# A helical minibinder against a Burkholderiales protein-tyrosine-phosphatase

The starting design was a 77-residue minibinder that laid its first and third helices against a protein-tyrosine-phosphatase from Burkholderiales. All structures and outcomes described here were computed predictions rather than laboratory measurements.

Target sequence: MLKKVLFMGVREASRVEPSQTTVVISILDQFEEHNRPPRLREFKDHLILNFVDTFEQPGEPHWPDRMSEAEHRAACTWDEDRAPELFDAQRIVEFVNRHHRATEAATLVVHCHGGVSRSAAVAQWVGETLGVPIPQLGDGVHALEGANPRVLRLLNTAAAGWAD

Starting design: SNERLYRMADEVLAVAAERAAPSGDEDLLRDFQRQLAEILRRADRNPHPTEDEEREQRREVRRAFVRFLAEHRRRNA

Predicted complex (target, then binder):
């Protein structure tokens, strides 16, 4: 069972001491990959994801929630700016639910580059959906101003499909 | 150089054409082709772009392609 969730930037995440009571979600884009914390394999479990901090703005076309392999290749082969997609959210939901439903107590650490938007969205979703405390906030506080709205929306969509 | 941009434009156009043909969305494909032609025309005026300029032009191509995909899916949902 997840007992708490922490969100942070990549520098702070690299200083977290590996533990068999900690699981990590690591979110960086392709240009940030060289900053990936080097000891992720020493934690109980980890999930590696690659996507940028894409904001959905009114009046502009939104990156689709799901793209075919051909569409993804055409749009993304040349580009560091891959938006989060539904399959990223599905992997997060599966990882989180697997560790929350396990008997063993665990801390979830979620990081991105800055610790402000991508990781905050995941932490907010975990807190709101599962009632898991976010100790960096106050008791019962799960809302994070910087939380990425697209990531949150995708997580909610993925969670609805997964629960069934 | 603009070589990556031209290749990306060819790739996204090929995918767009494959989507538009079965659904009869030739008007949507034509609008996308027109947007790409405009982006490439502007790129031709800058044969030695900086890395930031290259990235911005690829973002323009991707934005146009994303617009095409979103509208195609809306029409064919």
């Amino acid at each position: 069972m997840l007992k708490k969730v922490l969100f942070m930037g990549v520098r702070e995440a690299s200083r977290v001491e590996p533990s068999q009571t900690t699981v990590v979600i690591s979110i960086l884009d392709q240009f940030e990959e060289h900053n990936r914390p080097p000891r992720l394999r020493e934690f109980k479990d980890h999930l590696i994801l690659n996507f940028v901090d894409t904001f959905e703005q009114p009046g502009e076309p939104h990156w689709p929630d799901r793209m075919s392999e051909a569409e993804h290749r055409a749009a993304c082969t040349w580009d560091e700016d891959r938006a989060p997609e539904l399959f990223d959210a599905q992997r997060i939901v599966e990882f989180v639910n697997r560790h929350h439903r396990a008997t063993e107590a665990a801390t979830l650490v979620v990081h991105c580059h800055g610790g402000v938007s991508r990781s905050a969205a995941v932490a907010q979703w975990v807190g709101e959906t599962l009632g898991v405390p976010i100790p960096q906030l106050g008791d019962g506080v799960h809302a994070l101003e910087g939380a990425n709205p697209r990531v949150l929306r995708l997580l909610n969509t993925a969670a609805a499909g997964w629960a069934d | 150089s603009n070589e990556r941009l031209y290749r990306m434009a060819d790739e996204v156009l090929a995918v767009a054409a494959e989507r538009a043909a079965p659904s009869g969305d030739e008007d949507l494909l034509r609008d996308f082709q027109r947007q790409l032609a405009e982006i490439l025309r502007r790129a031709d005026r800058n044969p030695h772009p900086t890395e930031d300029e290259e990235r911005e032009q690829r973002r323009e191509v991707r934005r146009a392609f994303v617009r095409f995909l979103a509208e195609h899916r809306r029409r064919n949902a």

Helix 1 ran along a helical stretch of the target bearing Ala70, Glu71, Ala74 and Ala75, and reached Trp78 in the loop beyond. Helix 3 shared that surface, extended over the target's loop from Pro61 to Pro64, and offered arginines to the target's Glu80 and Asp81. Each mutant was made from the best design so far, called the working design, and compared with it.

## Helix 1, from the target's Trp78 to Glu71

The first change, R7F, replaced a helix 1 arginine that rested on the target's Trp78. Set against the starting design, the mutant was predicted to bind better, and it became the working design. Phe7 met the same tryptophan, probably offering the indole a more suitable nonpolar surface than the flexible, charged arginine had.

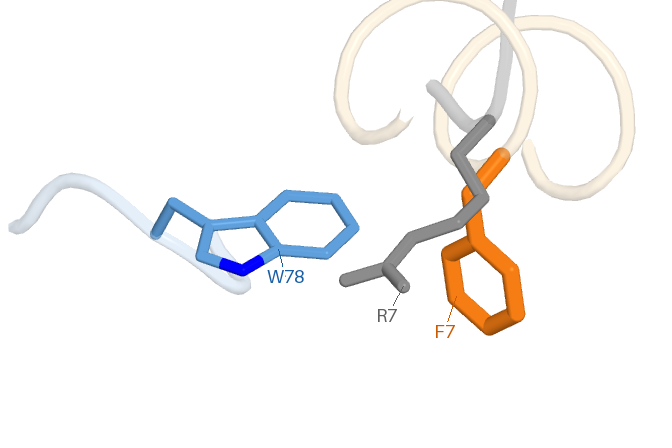
R7F beside the target's Trp78, with the old side chain in gray, the new one in orange and target residues in blue. These views use one predicted model apiece and draw its polar contacts as dashes; the text counts only contacts that most of the models share.

R4K and R19Y came together on helix 1. Arg4 had touched the target's Trp78, while Arg19 had a hydrogen bond to its Ser68 and a salt bridge with its Glu71. The computed verdict was stabilizing for binding, and both changes were carried forward. Lys4 stayed on Trp78, and Tyr19 both lay against Glu71 and hydrogen-bonded to it. A rigid ring with a polar tip may have suited that site, although neither change could be credited alone.

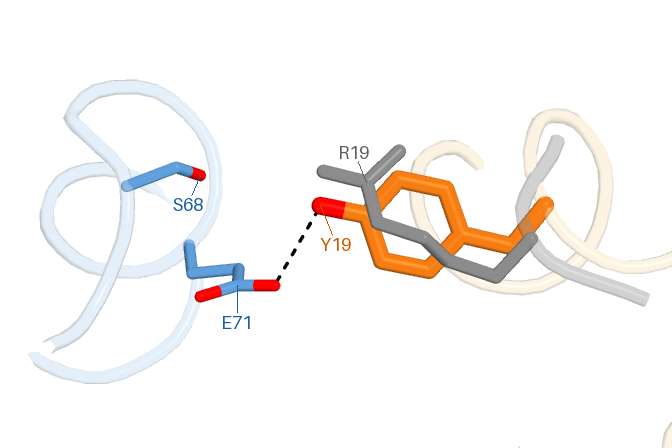
R19Y with the target's Ser68 and Glu71.

K4Q and E11K altered the lysine on the target's Trp78 and a helix 1 glutamate on its Ala74. Predicted binding worsened greatly, and the pair was dropped. Gln4 and Lys11 kept the same partners, so the contacts did not explain the loss.

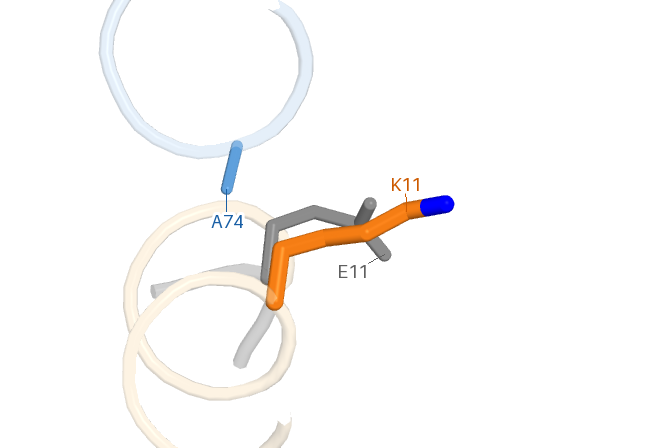
E11K with the target's Ala74.

## The acidic loop and the target helix beside it

R58N shortened and neutralized a helix 3 arginine that formed a salt bridge with the target's Glu80. This mutant was expected to bind far more loosely and was set aside. Asn58 only grazed the target's Asp79. Elsewhere, the binder's Met8 lost its contact with the target's Ala75, Arg62 its hydrogen bond to the Ala75 backbone, and Arg55 a salt bridge with Asp81. Asparagine apparently lacked the reach and charge to hold the acidic loop.

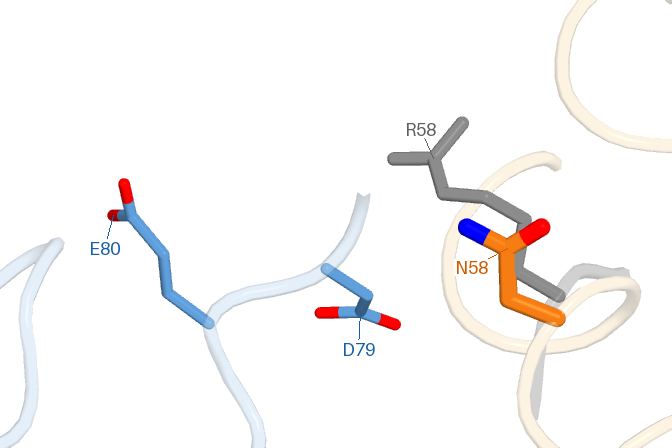
R58N with the target's Asp79 and Glu80.

V12L enlarged a helix 1 valine seated on the target's Ala74. Beside the working design, its modelled binding was far inferior, so valine stayed. The mutant could not be placed reliably on the target. One possibility was that the two helices lay too close to admit leucine.

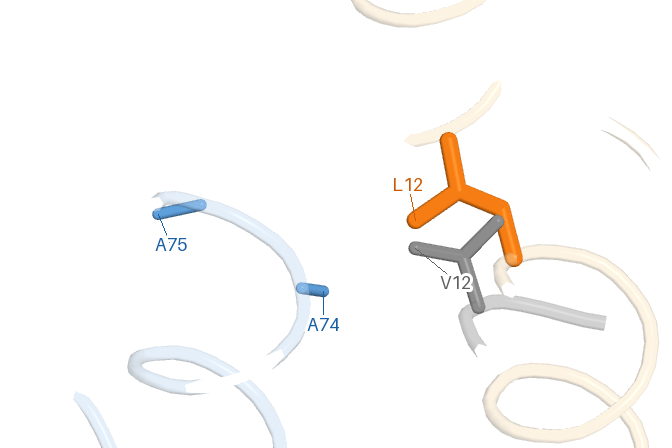
V12L with the target's Ala74 and Ala75.

R58H put an imidazole in place of the arginine paired with the target's Glu80. The change was predicted to be strongly destabilizing for binding and was not kept. No dependable arrangement of the complex emerged. Histidine is shorter than arginine and mostly uncharged at neutral pH, so it probably could not maintain the salt bridge.

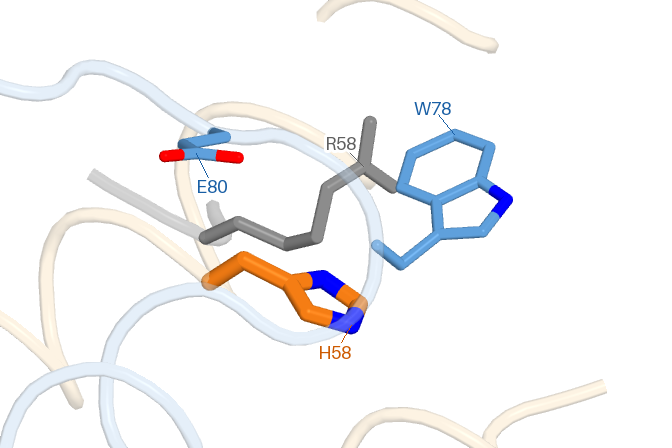
R58H with the target's Trp78 and Glu80.

R62H and L69A changed two helix 3 positions at once. Arg62 had touched the target's Trp63, hydrogen-bonded to the backbone of Ala75 and Glu80, and formed salt bridges with Glu80 and Asp81. Leu69 had leaned on the target's Glu71. The consequence was a steep fall in predicted binding, and both changes were discarded. The binder's placement became uncertain. Disrupting the arginine's polar network was a plausible cause, but its share could not be separated from the leucine's.

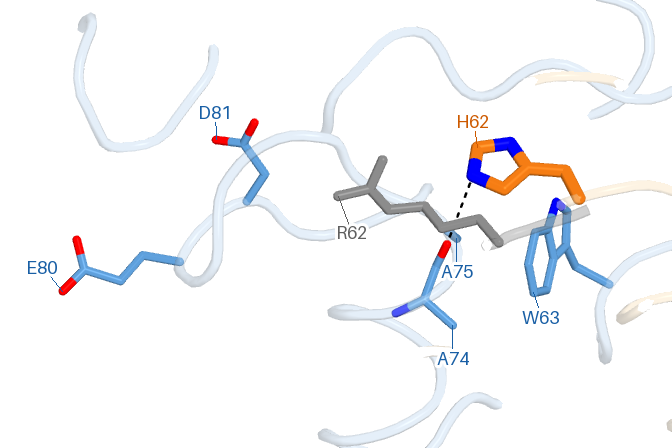
R62H with the target's Trp63, Ala74, Ala75, Glu80 and Asp81.

L69H exchanged that same leucine, against the target's Glu71, for a polar ring. The mutant was modelled as binding much more loosely, so leucine remained. Its position on the target was unresolved. Histidine could in principle hydrogen-bond to glutamate, but the result suggested that nonpolar packing mattered more here.

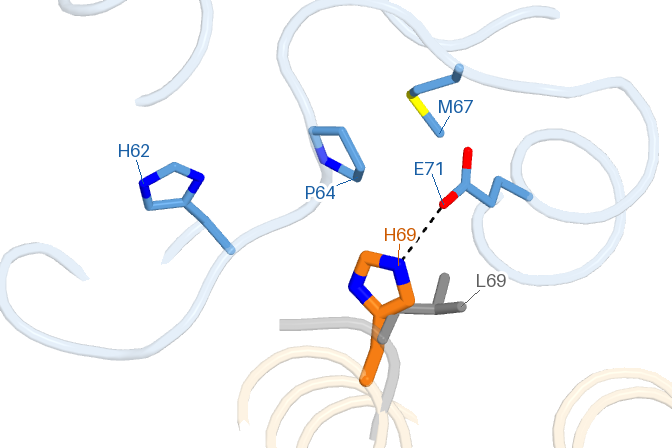
L69H with the target's His62, Pro64, Met67 and Glu71.

R58K substituted lysine for the arginine facing the target's Glu80, preserving the positive charge. Compared with the working design, it was far inferior in computed binding and was rejected. Lys58 lay on the target's Trp78 and paired with Asp79 instead of Glu80, while the binder's Met8 gained contact with Trp78 and Lys4 lost it. Together with the asparagine and histidine mutants, this implied that the site needed arginine's length and broad guanidinium group, beyond charge alone.

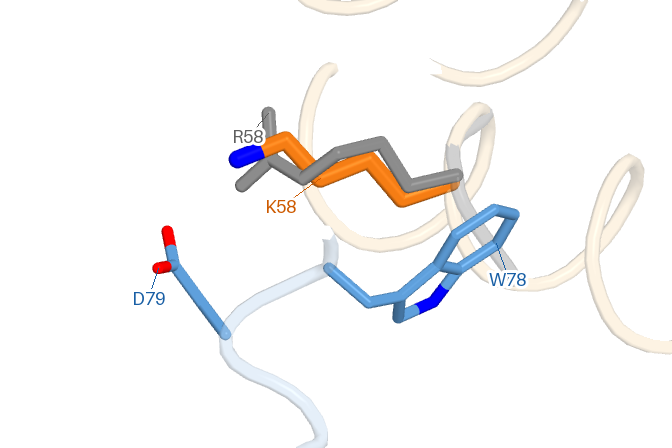
R58K with the target's Trp78 and Asp79, the old binder superimposed on the new pose.

## The target's Trp63 loop and Glu71

V66F introduced an aromatic ring on helix 3, where valine had touched the target's Pro61, His62 and Trp63. The prediction judged it stabilizing for binding, and it joined the working design. Phe66 contacted the target's Trp63, Pro64, Met67 and Ala75, apparently filling a hydrophobic recess between loop and helix. That seemed to outweigh losses elsewhere: the binder's Arg55 left the target's Phe31 and Asp81, and the binder's Arg73 left Pro64.

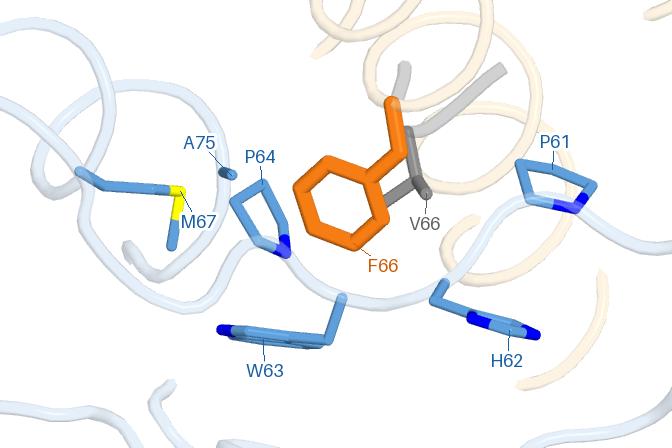
V66F with the target's Pro61, His62, Trp63, Pro64, Met67 and Ala75.

Y19F removed the hydroxyl from the tyrosine that lay against the target's Glu71 and hydrogen-bonded to it. Modelled binding worsened sharply, and tyrosine was retained. The complex had no trustworthy geometry. Since both arginine and tyrosine had made polar contacts with Glu71, a partner for that carboxylate was probably important at this position.

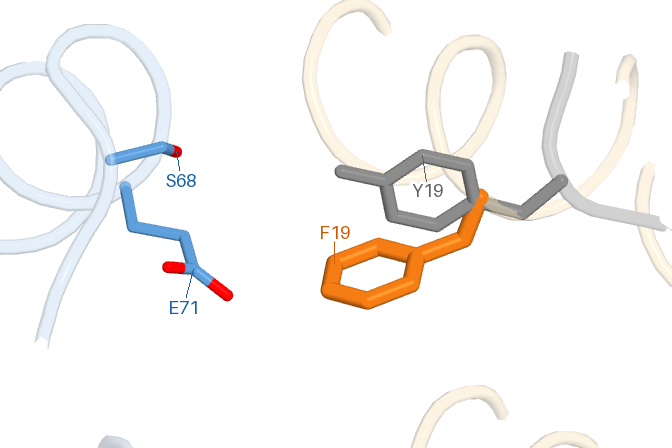
Y19F with the target's Ser68 and Glu71.

E11M and F66L replaced the glutamate on the target's Ala74 and the phenylalanine among its Trp63, Pro64, Met67 and Ala75. The mutant was predicted to bind more loosely and was not adopted. Met11 touched the target's Arg73 as well as Ala74, while Leu66 reached only Pro61 and Trp63. The binder's own Arg73 regained Pro64, and its Arg62 lost contact with Ala75. Poorer filling of the recess was a likely contributor, though the methionine's effect was not isolated.

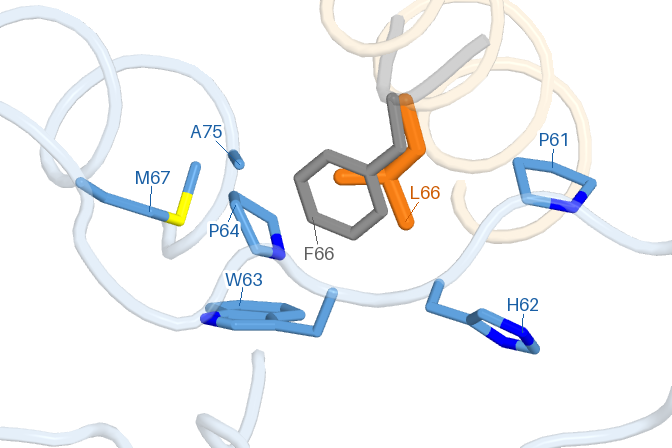
F66L with the target's Pro61, His62, Trp63, Pro64, Met67 and Ala75.

## The alanine-rich face of the target helix

E11Q and F65R neutralized the glutamate on the target's Ala74 and placed a charge where a helix 3 phenylalanine had covered its Glu71 and Ala75. Against the working design, expected binding was far inferior, and neither change survived. The mutant found no reliable seat. Burying arginine against an alanine could have been costly, but the glutamine might also have contributed.

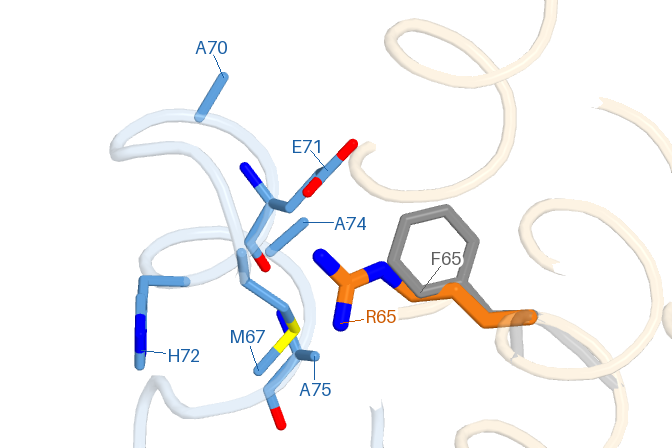
F65R with the target's Met67, Ala70, Glu71, His72, Ala74 and Ala75, the mutant superimposed on the earlier design's pose.

M8S trimmed a helix 1 methionine that reached the target's Ala75. The verdict was a large predicted destabilization of binding, so methionine stayed. How the mutant would sit remained unclear. Small, polar serine presumably left a gap over the alanine.

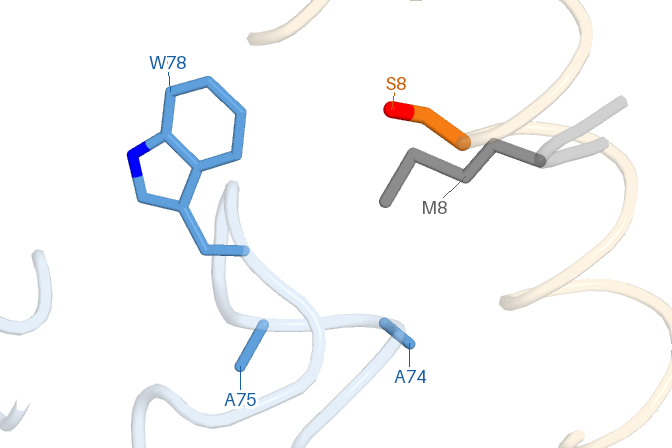
M8S with the target's Ala74, Ala75 and Trp78.

V12I added one carbon to the valine on the target's Ala74. Computed binding worsened, and valine was again retained. Ile12 still touched Ala74, but the binder's Phe66 lost contact with Ala75. Extra bulk may have nudged the helices apart, with isoleucine's valine-like branching making it less disruptive than leucine.

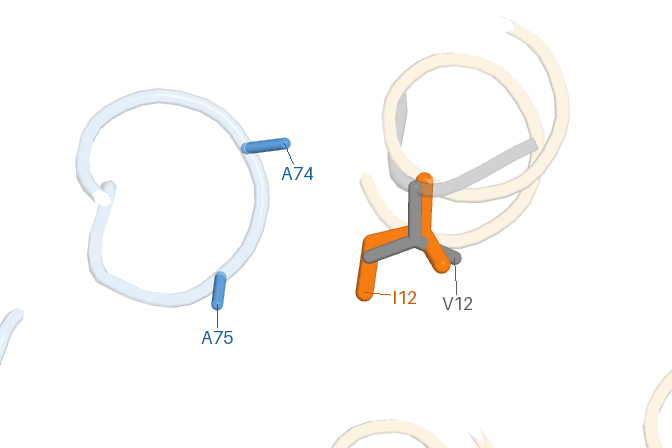
V12I with the target's Ala74 and Ala75.

L69A, now on its own, cut the leucine against the target's Glu71 back to a methyl group. The mutant was expected to bind far more loosely and was dropped. Its bound arrangement could not be established. As with histidine, the likely cost was the loss of a sizeable nonpolar side chain. The earlier double mutant therefore could not establish how much Arg62 mattered.

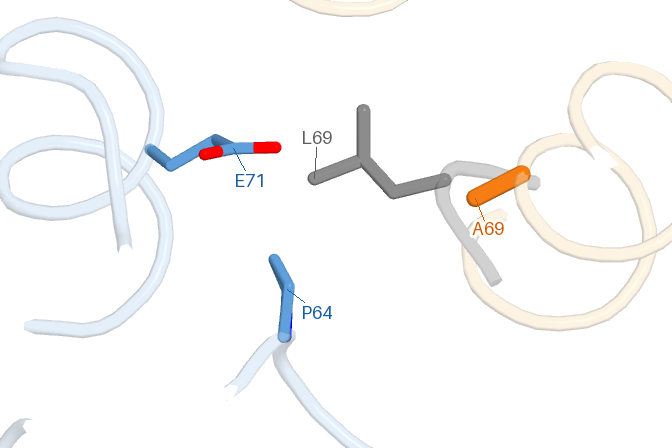
L69A with the target's Pro64 and Glu71.

## The interface as a whole

The best design carried R4K, R7F, R19Y and V66F. It was predicted to bind far better than the starting design, and its interface was modelled with confidence.

Final design: SNEKLYFMADEVLAVAAEYAAPSGDEDLLRDFQRQLAEILRRADRNPHPTEDEEREQRREVRRAFFRFLAEHRRRNA

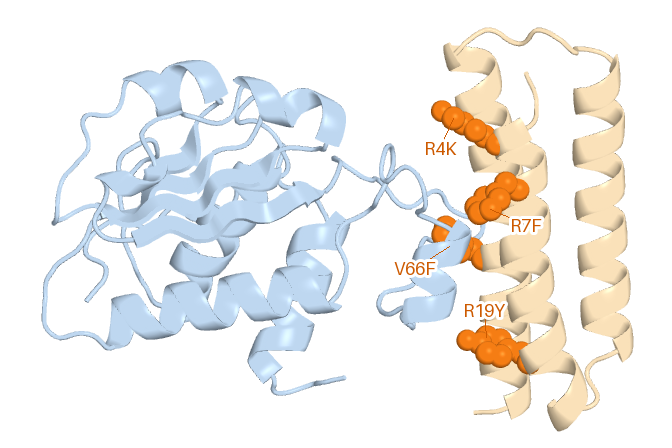
The final complex, with the target in pale blue, the binder in pale orange and side chains that differ from the start as orange spheres.

The predictions favored a closely fitted nonpolar center. Phenylalanine suited binder position 7, against the target's Trp78, and position 66, between its Trp63 loop and Ala75. Along the target helix, the preferred residues were methionine at 8, compact valine at 12 and leucine at 69. The binder's Phe65 also covered this helix, although it was never changed alone.

Around that center, the predictions favored specific partners for the target's acidic residues: a hydrogen-bonding tyrosine at 19 for Glu71 and arginine at 58 for Glu80. The binder's Arg59 and Arg62 paired with Asp81, and its Arg73 with Glu71, but their individual contributions remained untested, as did those of Lys4 and Glu11. The changes to avoid, on this computed evidence, were added bulk at 12, small or polar residues at 8 and 69, removal of the hydroxyl at 19, and replacement of Arg58, even by lysine.